The starting design was a nanobody modelled against a fibronectin type-III domain-containing protein from Phaeodactylum tricornutum, held mainly along one of the target's loops. All structures and outcomes described here are computed predictions, untested by experiment.

Target sequence: MSVPKAPTLNFIEASETTIVVEFDPSSDAGVSYILQWKDHSQPWSAASTKTIRASSGKTKAEAEPLEPGTTYCVRLMVRDASGQDGEPSPQLVLDTEQVGCTPKADKACCILL

Starting nanobody: DVQLQASGGGSVQAGGSLRLSCVASQNIFRFVTMGWYRQVPGSQRERVALIYRDVTSYAGSVEGRFTISRDNAKNSIYLQMNNLKPEDSAVYYCRARALDFYWGQGTQVTVSS

In silico complex, binder last:
């Protein structure tokens, strides 16, 4: 069998500068998980990447930092022990929160409607 | 009013290094994100590097060669560019995000073969 199929990502939450997703890691020994993200309008060749350390069971992965109020595509890759990449997961299309408050020290704040 | 002043561009041979600086007219704690973008004529500006507090991300094409940093005391961010390639030639802009976006004037980087 070739490189394991990348697990499906589930959306957990977004902030102004982060997107958090979750997946169930495969049981295959020696594989690595690579989170990839890009601006919606950019090609995947321009994507940022992050190697994710799997935990025992559901694993969270965080794309950061991101621009506020921006649409991102996010996907997961599996790399086997030999360094070969498999088919990526289906992408998620997700938005970061808009800057909605005037921050003092922390950038996260609420909009009162 | 926020003003951003980018500097440090110039001409360099392939394999060389340059360091760009961007000085803000206001305390950079006011911003959510700051970053470096670049543009060649006829193309859209592309994000090269982004920083939020101590967290950074990079376009895949510059990963491992470029380093963004910030100095709060000097109200500045920097872009250290190593192992420069001819395809890195562009006008480089700094950008800051609060409620709105603020752009600096461009600084030209030219990398000759």
């Amino acid at each position: 069998m070739s490189v394991p199929k990348a697990p499906t990502l589930n959306f957990i939450e977004a902030s102004e500068t982060t997107i958090v997703v979750e997946f169930d890691p495969s049981s295959d020994a020696g594989v690595s998980y690579i989170l990839q993200w890009k601006d919606h309008s950019q090609p995947w060749s321009a994507a940022s990447t992050k190697t994710i350390r799997a935990s025992s069971g559901k694993t969270k992965a965080e794309a950061e930092p991101l621009e506020p109020g921006t649409t991102y595509c996010v996907r997961l890759m599996v790399r086997d022990a030999s360094g070969q990449d498999g088919e990526p997961s289906p992408q998620l299309v997700l938005d970061t929160e808009q800057v909605g408050c005037t921050p003092k020290a922390d950038k996260a704040c609420c909009i009162l409607l | 009013d926020v003003q951003l002043q980018a500097s440090g561009g110039g001409s360099v041979q392939a394999g060389g290094s340059l360091r760009l600086s961007c000085v803000a007219s206001q305390n950079i704690f006011r911003f959510v994100t700051m970053g470096w973008y670049r543009q060649v004529p006829g193309s859209q500006r592309e994000r090269v590097a982004l920083i939020y507090r101590d967290v950074t991300s990079y376009a895949g094409s510059v990963e491992g060669r470029f380093t963004i940093s910030r100095d709060n005391a000097k109200n500045s961010i920097y872009l250290q560019m190593n192992n420069l390639k001819p395809e890195d030639s562009a006008v480089y802009y700094c950008r800051a995000r609060a409620l709105d976006f603020y752009w600096g004037q461009g600084t030209q980087v030219t990398v000759s073969s």

Residues are numbered sequentially along each chain, not by an antibody scheme. The central target loop ran from Glu64 to Pro68. From the binder's CDR2, Leu50 lay across target Pro65, Leu66 and Glu67, while Tyr52, Val55 and Ser57 gathered around Pro65. Binder Thr33 and Tyr37 hydrogen-bonded to target Glu67, and binder Val32, Arg97 and Leu99 covered the patch formed by target Pro68 and Val99. Further out, binder Arg47 and Arg53 made salt bridges with target Asp39 and Asp106, respectively, and the backbone of binder Tyr58 bonded to target Ser48.

Each variant carried substitutions in the binder and was compared with the reference, the best design up to that point.

Phe29Trp + Tyr52Phe + Arg53Lys scored level with the starting design, which remained the reference. Position 29, in CDR1, made no lasting contact with either side chain. Phe52 rested against target Thr17 and Pro65 as the tyrosine had, while Lys53 gave up the salt bridge to target Asp106. Neither the tyrosine hydroxyl nor that bridge appeared essential.

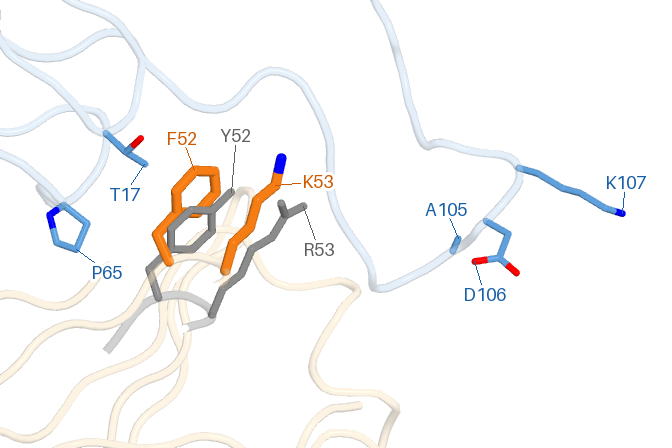
Tyr52Phe and Arg53Lys near target Thr17, Pro65 and Asp106, with old side chains in gray, new ones in orange and target residues in blue. Dashes in these pictures mark polar contacts in a single prediction; the text goes by what most predictions agree on, which may be fewer bonds.

With Val32Ser + Arg95Lys + Ala98Gln, predicted binding was much weaker. The model could not place the binder reliably. Val32 had covered target Pro68 and Val99, a nonpolar surface poorly suited to serine, whereas CDR3 residues Arg95 and Ala98 had only grazed the target. Lost hydrophobic contact is plausible, though any of the three could have contributed.

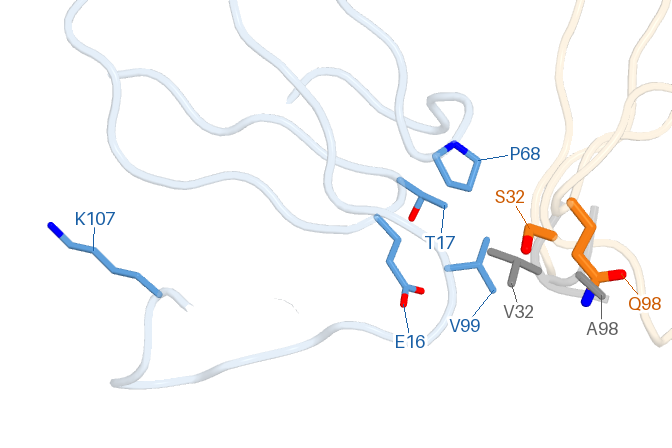
Val32Ser and Ala98Gln with target Thr17, Pro68 and Val99.

Tyr52Gln + Val55Leu + Arg95Asn scored far below the reference. The binder settled in a different pose: Gln52 and Leu55 left the Pro65 region for target Phe11, with Gln52 also bonding to the backbone of target Asp95 and Leu55 meeting target Leu94. Binder Asn95 had no stable partner. The new contacts evidently did not make up for the original site.

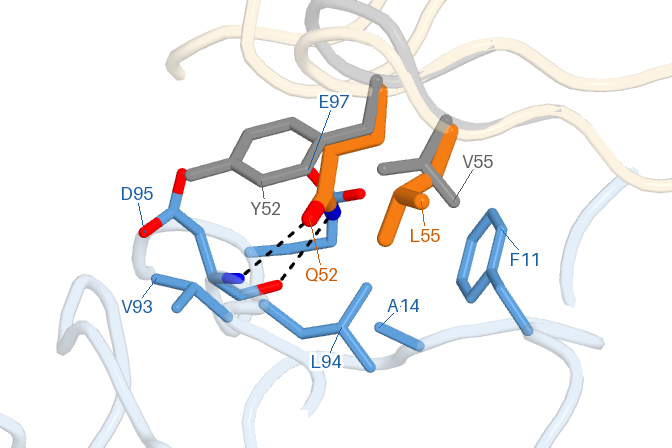
Tyr52Gln and Val55Leu near target Phe11, Leu94 and Asp95, with the old binder laid onto the new pose.

Leu99Pro on its own made the modelled interface deteriorate sharply. This CDR3 leucine had leaned on target Val99, and with proline no dependable pose emerged. Proline has less reach, lacks a backbone NH and restricts the chain, so it may have both removed a hydrophobic contact and distorted the loop.

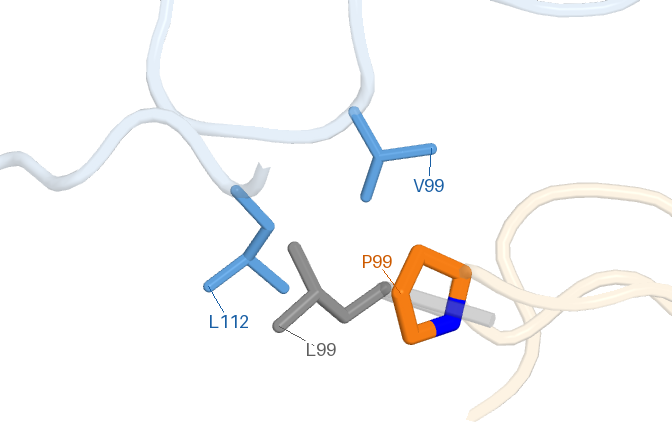
Leu99Pro with target Val99 and Leu112.

Tyr52Ala improved the modelled interface and became the reference. The tyrosine had spanned target Thr17 and Pro65; alanine kept only the Pro65 contact, and binder Arg97 gained a hydrogen bond to target Gln98. Since phenylalanine had brought no evident gain, ring bulk may have been the obstacle, with a methyl group letting the binder settle more comfortably against the proline.

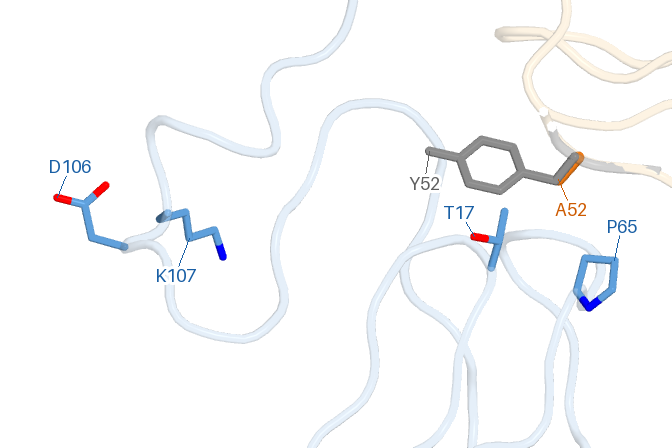
Tyr52Ala beside target Thr17 and Pro65.

Ala98Gly left predicted binding essentially unchanged and was not kept. Both residues merely brushed target Val99, so the methyl group at this CDR3 position seemed to contribute little.

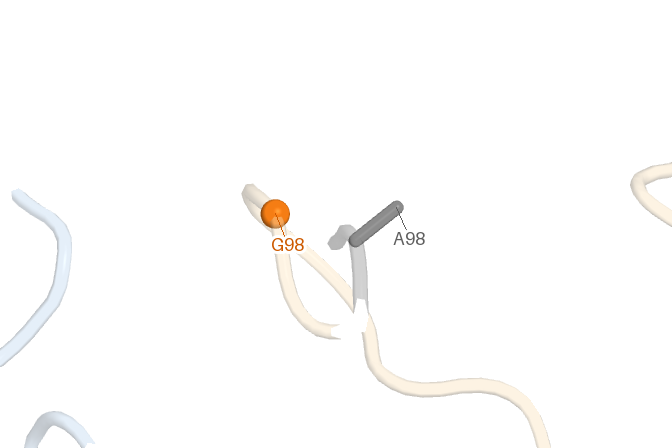
Ala98Gly, with no target residue close enough to be drawn.

Leu50Asn + Ala59Met + Arg97Lys gave much weaker predicted binding. No trustworthy pose was found. Asparagine put a polar amide where Leu50 had covered target Pro65 to Glu67, and methionine added bulk where Ala59 had skimmed target Ala46 to Ser48. Lysine kept the charge of Arg97 but lacked the guanidinium group, well suited to its bonds with target Gln98 and the Pro68 backbone. Their separate effects could not be distinguished.

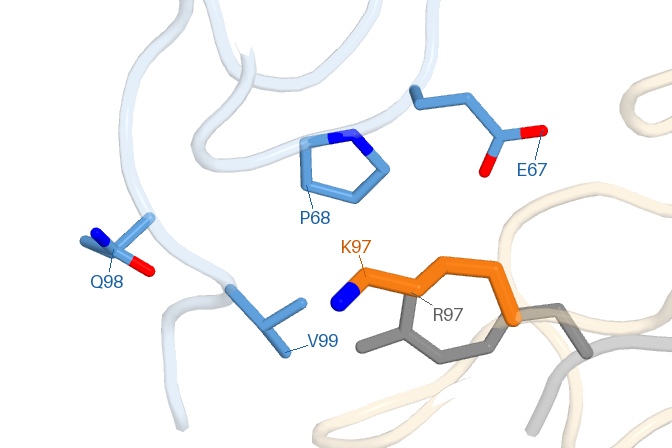
Arg97Lys with target Glu67, Pro68, Gln98 and Val99.

The modelled interface deteriorated greatly with Leu50His + Tyr58His + Arg95Gly. His50 hydrogen-bonded to the backbone of target Pro65, and His58 kept the main-chain bond to target Ser48. Glycine, however, removed the salt bridge that binder Arg95 made with target Glu67 in the current reference. The pose shifted, and binder Tyr37 and Ser57 lost their hydrogen bonds. Binder Arg97 paired with Glu67 instead, apparently an inadequate replacement.

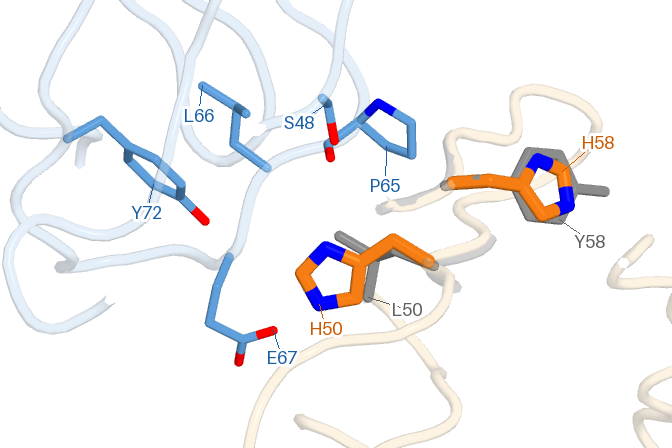
Leu50His and Tyr58His with target Ser48, Pro65, Leu66 and Glu67.

Leu50Gly + Ile51Lys + Thr56Val also fell far below the reference. The binder's placement became uncertain. Ile51 and Thr56 had been at the fringe of the CDR2 contact near target Pro65, while Leu50 had been at its centre. Glycine could have left a hollow there, though a charged residue at position 51 might also have unsettled the nanobody's fold.

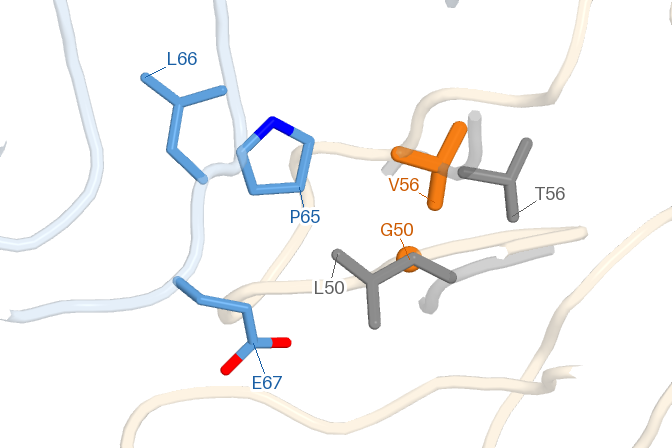
Leu50Gly and Thr56Val near target Pro65, Leu66 and Glu67.

For Phe29Leu + Asp100Gly + Phe101Asp, predicted binding was stronger, and all three were carried into the new reference. None of these positions held a steady target contact before or after. Elsewhere, binder Arg95 lay more closely against target Glu67 and binder Arg47 gained a hydrogen bond to target Ser48, while binder Arg97 lost its contacts with target Gln98 and Val99. The benefit was probably indirect, perhaps through the shape of CDR3, and could not be assigned to one substitution.

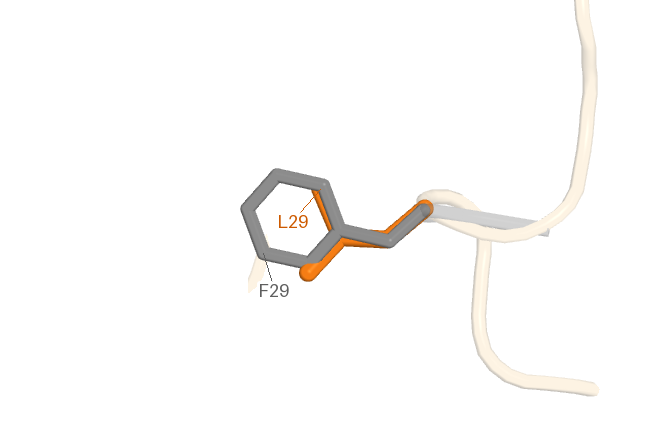
Phe29Leu, with no target residue near enough to be shown.

Leu50Asp + Ser57Arg + Arg97Gly weakened predicted binding severely. The model found no convincing arrangement. Aspartate brought a negative charge to the site beside target Glu67, arginine replaced the small serine that bonded to the target's Pro65 backbone, and glycine removed the side chain that held target Pro68. Each was a plausible source of harm.

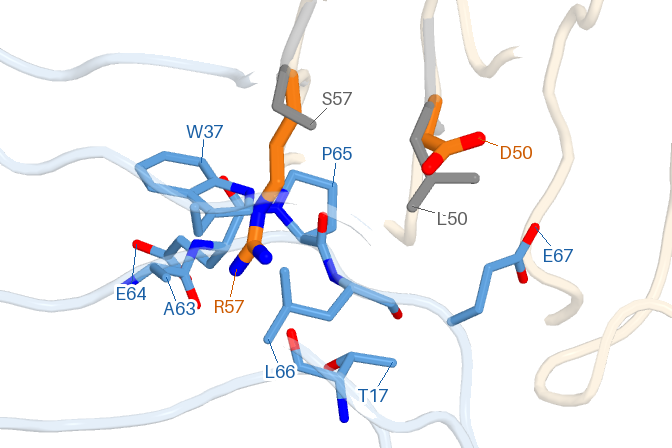
Ser57Arg and Leu50Asp near target Glu64 to Glu67, with the variant laid onto the earlier design's pose.

Ala52Ser + Ala98Gly + Asp101Phe scored below the reference. Ser52 still met target Pro65, Gly98 still skimmed target Val99, and Phe101 had no lasting partner. Binder Arg95 lost its close fit against target Glu67 and binder Arg97 returned to Val99, partly undoing the earlier rearrangement. As Ala98Gly alone had been neutral, the restored phenylalanine or the more polar serine was the likelier cause.

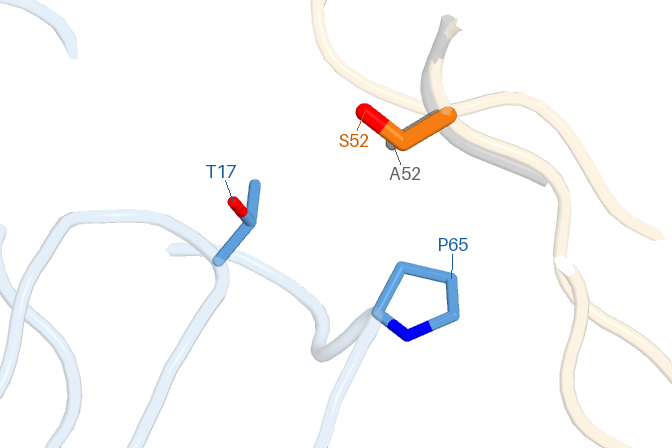
Ala52Ser beside target Thr17 and Pro65.

Predicted binding dropped steeply with Thr33Ser + Ser57Ala + Ala98Lys. Ser33 preserved the hydrogen bond to target Glu67, but Ala57, having no hydroxyl, lost the bond to the target's Pro65 backbone and touched target Thr17 instead. Lys98 found no partner. The pose shifted, and the salt bridge from binder Arg47 to target Asp39 disappeared. The Ser57 hydroxyl may help hold the binder in register, although it was not tested alone.

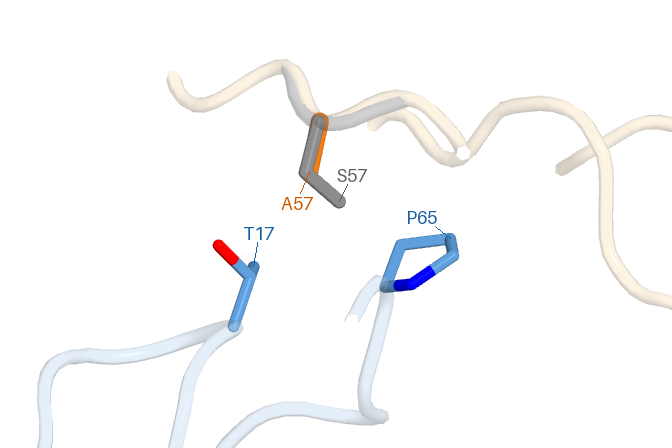
Ser57Ala with target Thr17 and Pro65, the old binder laid onto the new pose.

The single substitution Arg95Ile scored far below the reference. Arginine had both lain against target Glu67 and formed a salt bridge with it, whereas the shorter, uncharged isoleucine hardly reached it. Binder Arg97 again took up a salt bridge with Glu67 without rescuing the result. This suggested that the glutamate is best served by a positive charge delivered from position 95 specifically.

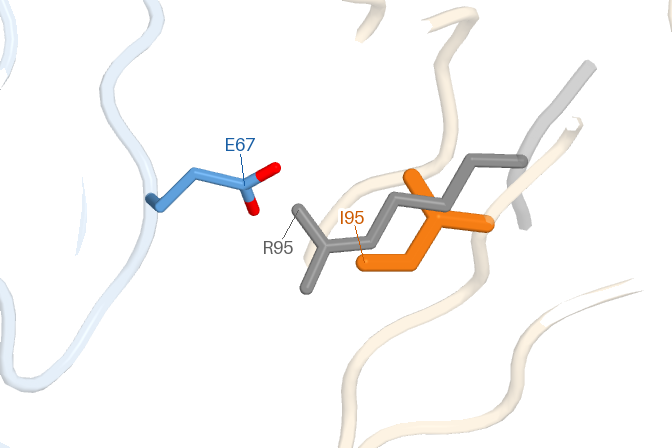
Arg95Ile beside target Glu67.

Thr33Asn + Ser57Ile + Arg97Ile caused a large deterioration of the modelled interface. No pose could be assigned with confidence. The original residues had hydrogen-bonded to target Glu67, the Pro65 backbone and the Pro68 backbone, respectively. Isoleucine side chains cannot make such bonds, and asparagine offers its donor at a different distance from threonine's.

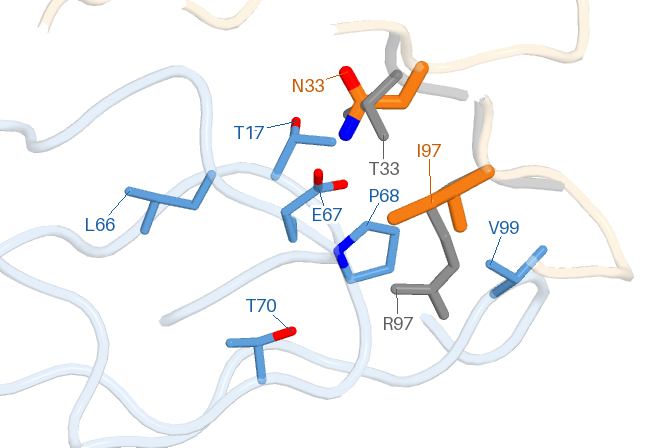
Thr33Asn and Arg97Ile near target Glu67, Pro68 and Val99, with the variant laid onto the earlier design's pose.

With Leu50Phe + Ala59Leu + Ala98Tyr, binding was predicted to be far weaker. The binder again lacked a well-defined position. All three substitutions added bulk: one over target Pro65 to Glu67, one beside target Ala46 to Ser48, and one near target Val99. Crowding is a reasonable guess, since keeping these positions largely nonpolar was not enough.

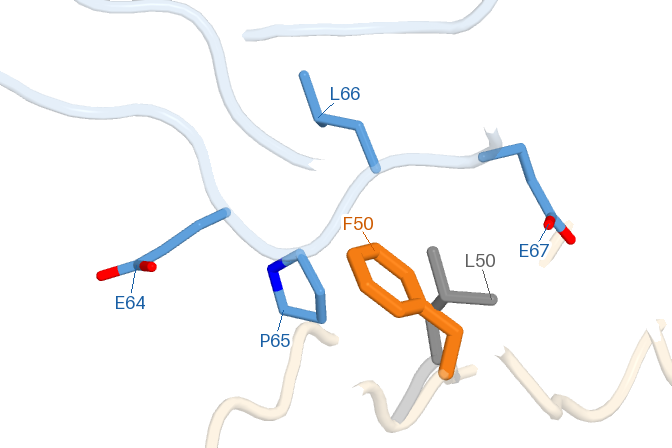
Leu50Phe against target Glu64 to Glu67, with the variant laid onto the earlier design's pose.

Thr33Asn + Arg95Gln + Arg97Tyr scored well below the reference, by a large margin. The predicted placement was unreliable. Two binder partners of target Glu67 had changed together, with glutamine unable to supply the charge of Arg95, and a rigid ring had replaced the flexible arginine at target Pro68. The result was consistent with the cost of losing Arg95 alone.

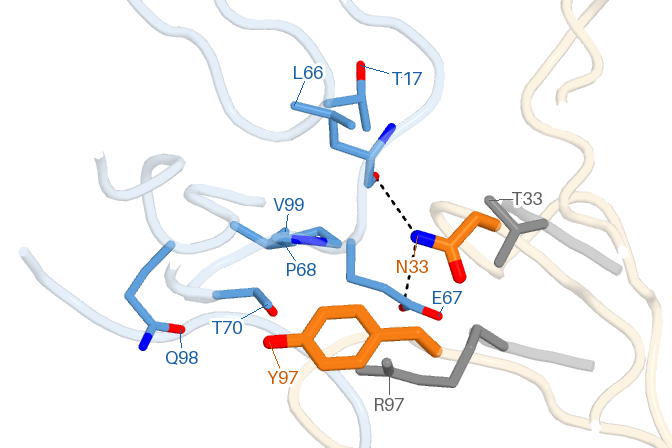
Arg97Tyr and Thr33Asn near target Glu67, Pro68 and Val99.

The modelled interface was much poorer with Ile51Ser + Thr56Asn + Tyr58Trp. Ser51 lost a faint contact with target Pro65, Asn56 stayed at the edge of target Glu64 and Pro65, and Trp58 kept the backbone bond to target Ser48. These small contact changes did not explain so large a loss.

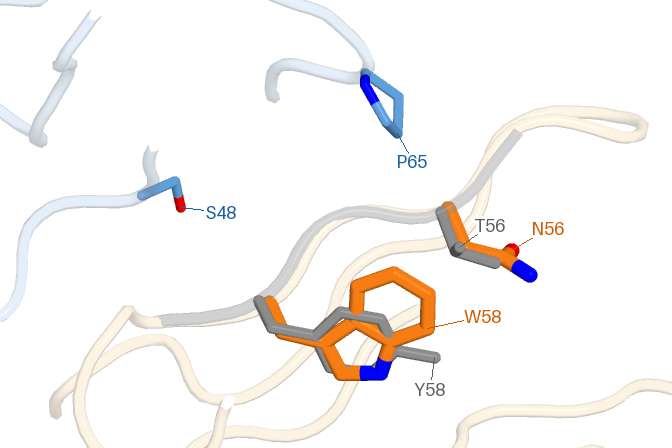
Tyr58Trp and Thr56Asn with target Ser48 and Pro65.

Ile51Ser by itself scored about the same as the reference and was not adopted. Serine grazed target Pro65 just as isoleucine had. The preceding loss therefore probably came from Thr56Asn, Tyr58Trp or the combination of substitutions.

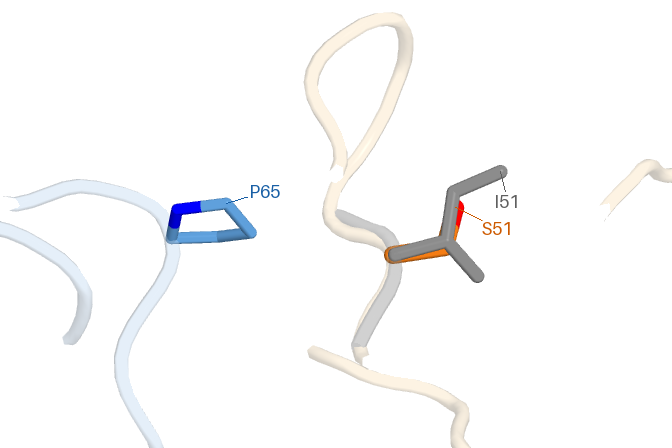
Ile51Ser near target Pro65.

The best design overall carried Phe29Leu + Tyr52Ala + Asp100Gly + Phe101Asp. Its predicted binding was much stronger than that of the start, and its interface was modelled with confidence.

Final nanobody: DVQLQASGGGSVQAGGSLRLSCVASQNILRFVTMGWYRQVPGSQRERVALIARDVTSYAGSVEGRFTISRDNAKNSIYLQMNNLKPEDSAVYYCRARALGDYWGQGTQVTVSS

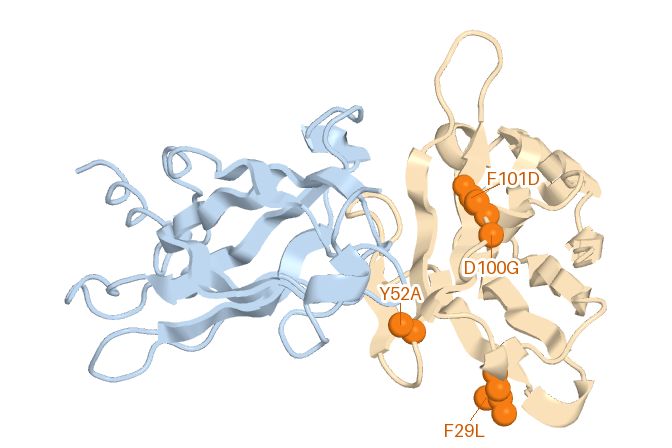
The final complex, with the target in pale blue, the binder in pale orange and side chains that differ from the start as orange spheres.

For this target, the predictions favor a binder fitted closely around the Glu64 to Pro68 loop. Target Glu67 calls for a positive charge from binder Arg95, supported by hydrogen-bond donors at Thr33 and Tyr37. Around target Pro65, the favored side chains are modest in size: leucine at binder position 50, alanine at 52, valine at 55 and a serine at 57 that bonds to the backbone. Target Pro68 and Val99 suit nonpolar cover from binder Val32 and Leu99, with Arg97 reaching the Pro68 backbone. At the flank, binder Arg47 engages target Asp39 and Ser48, and the backbones of binder Tyr58 and Gly60 bond to target Ser48 and Ala47, respectively.

The clearest things to avoid, each shown by a single substitution, are isoleucine in place of binder Arg95, proline at 99 and the bulky tyrosine at 52. Replacing binder Leu50, Ser57 or Arg97 always went with much weaker predicted binding, though only in combinations. Positions 51 and 98 tolerated smaller side chains, and the joint gain from positions 29, 100 and 101 suggests that residues away from the target are worth varying while the central contacts are kept.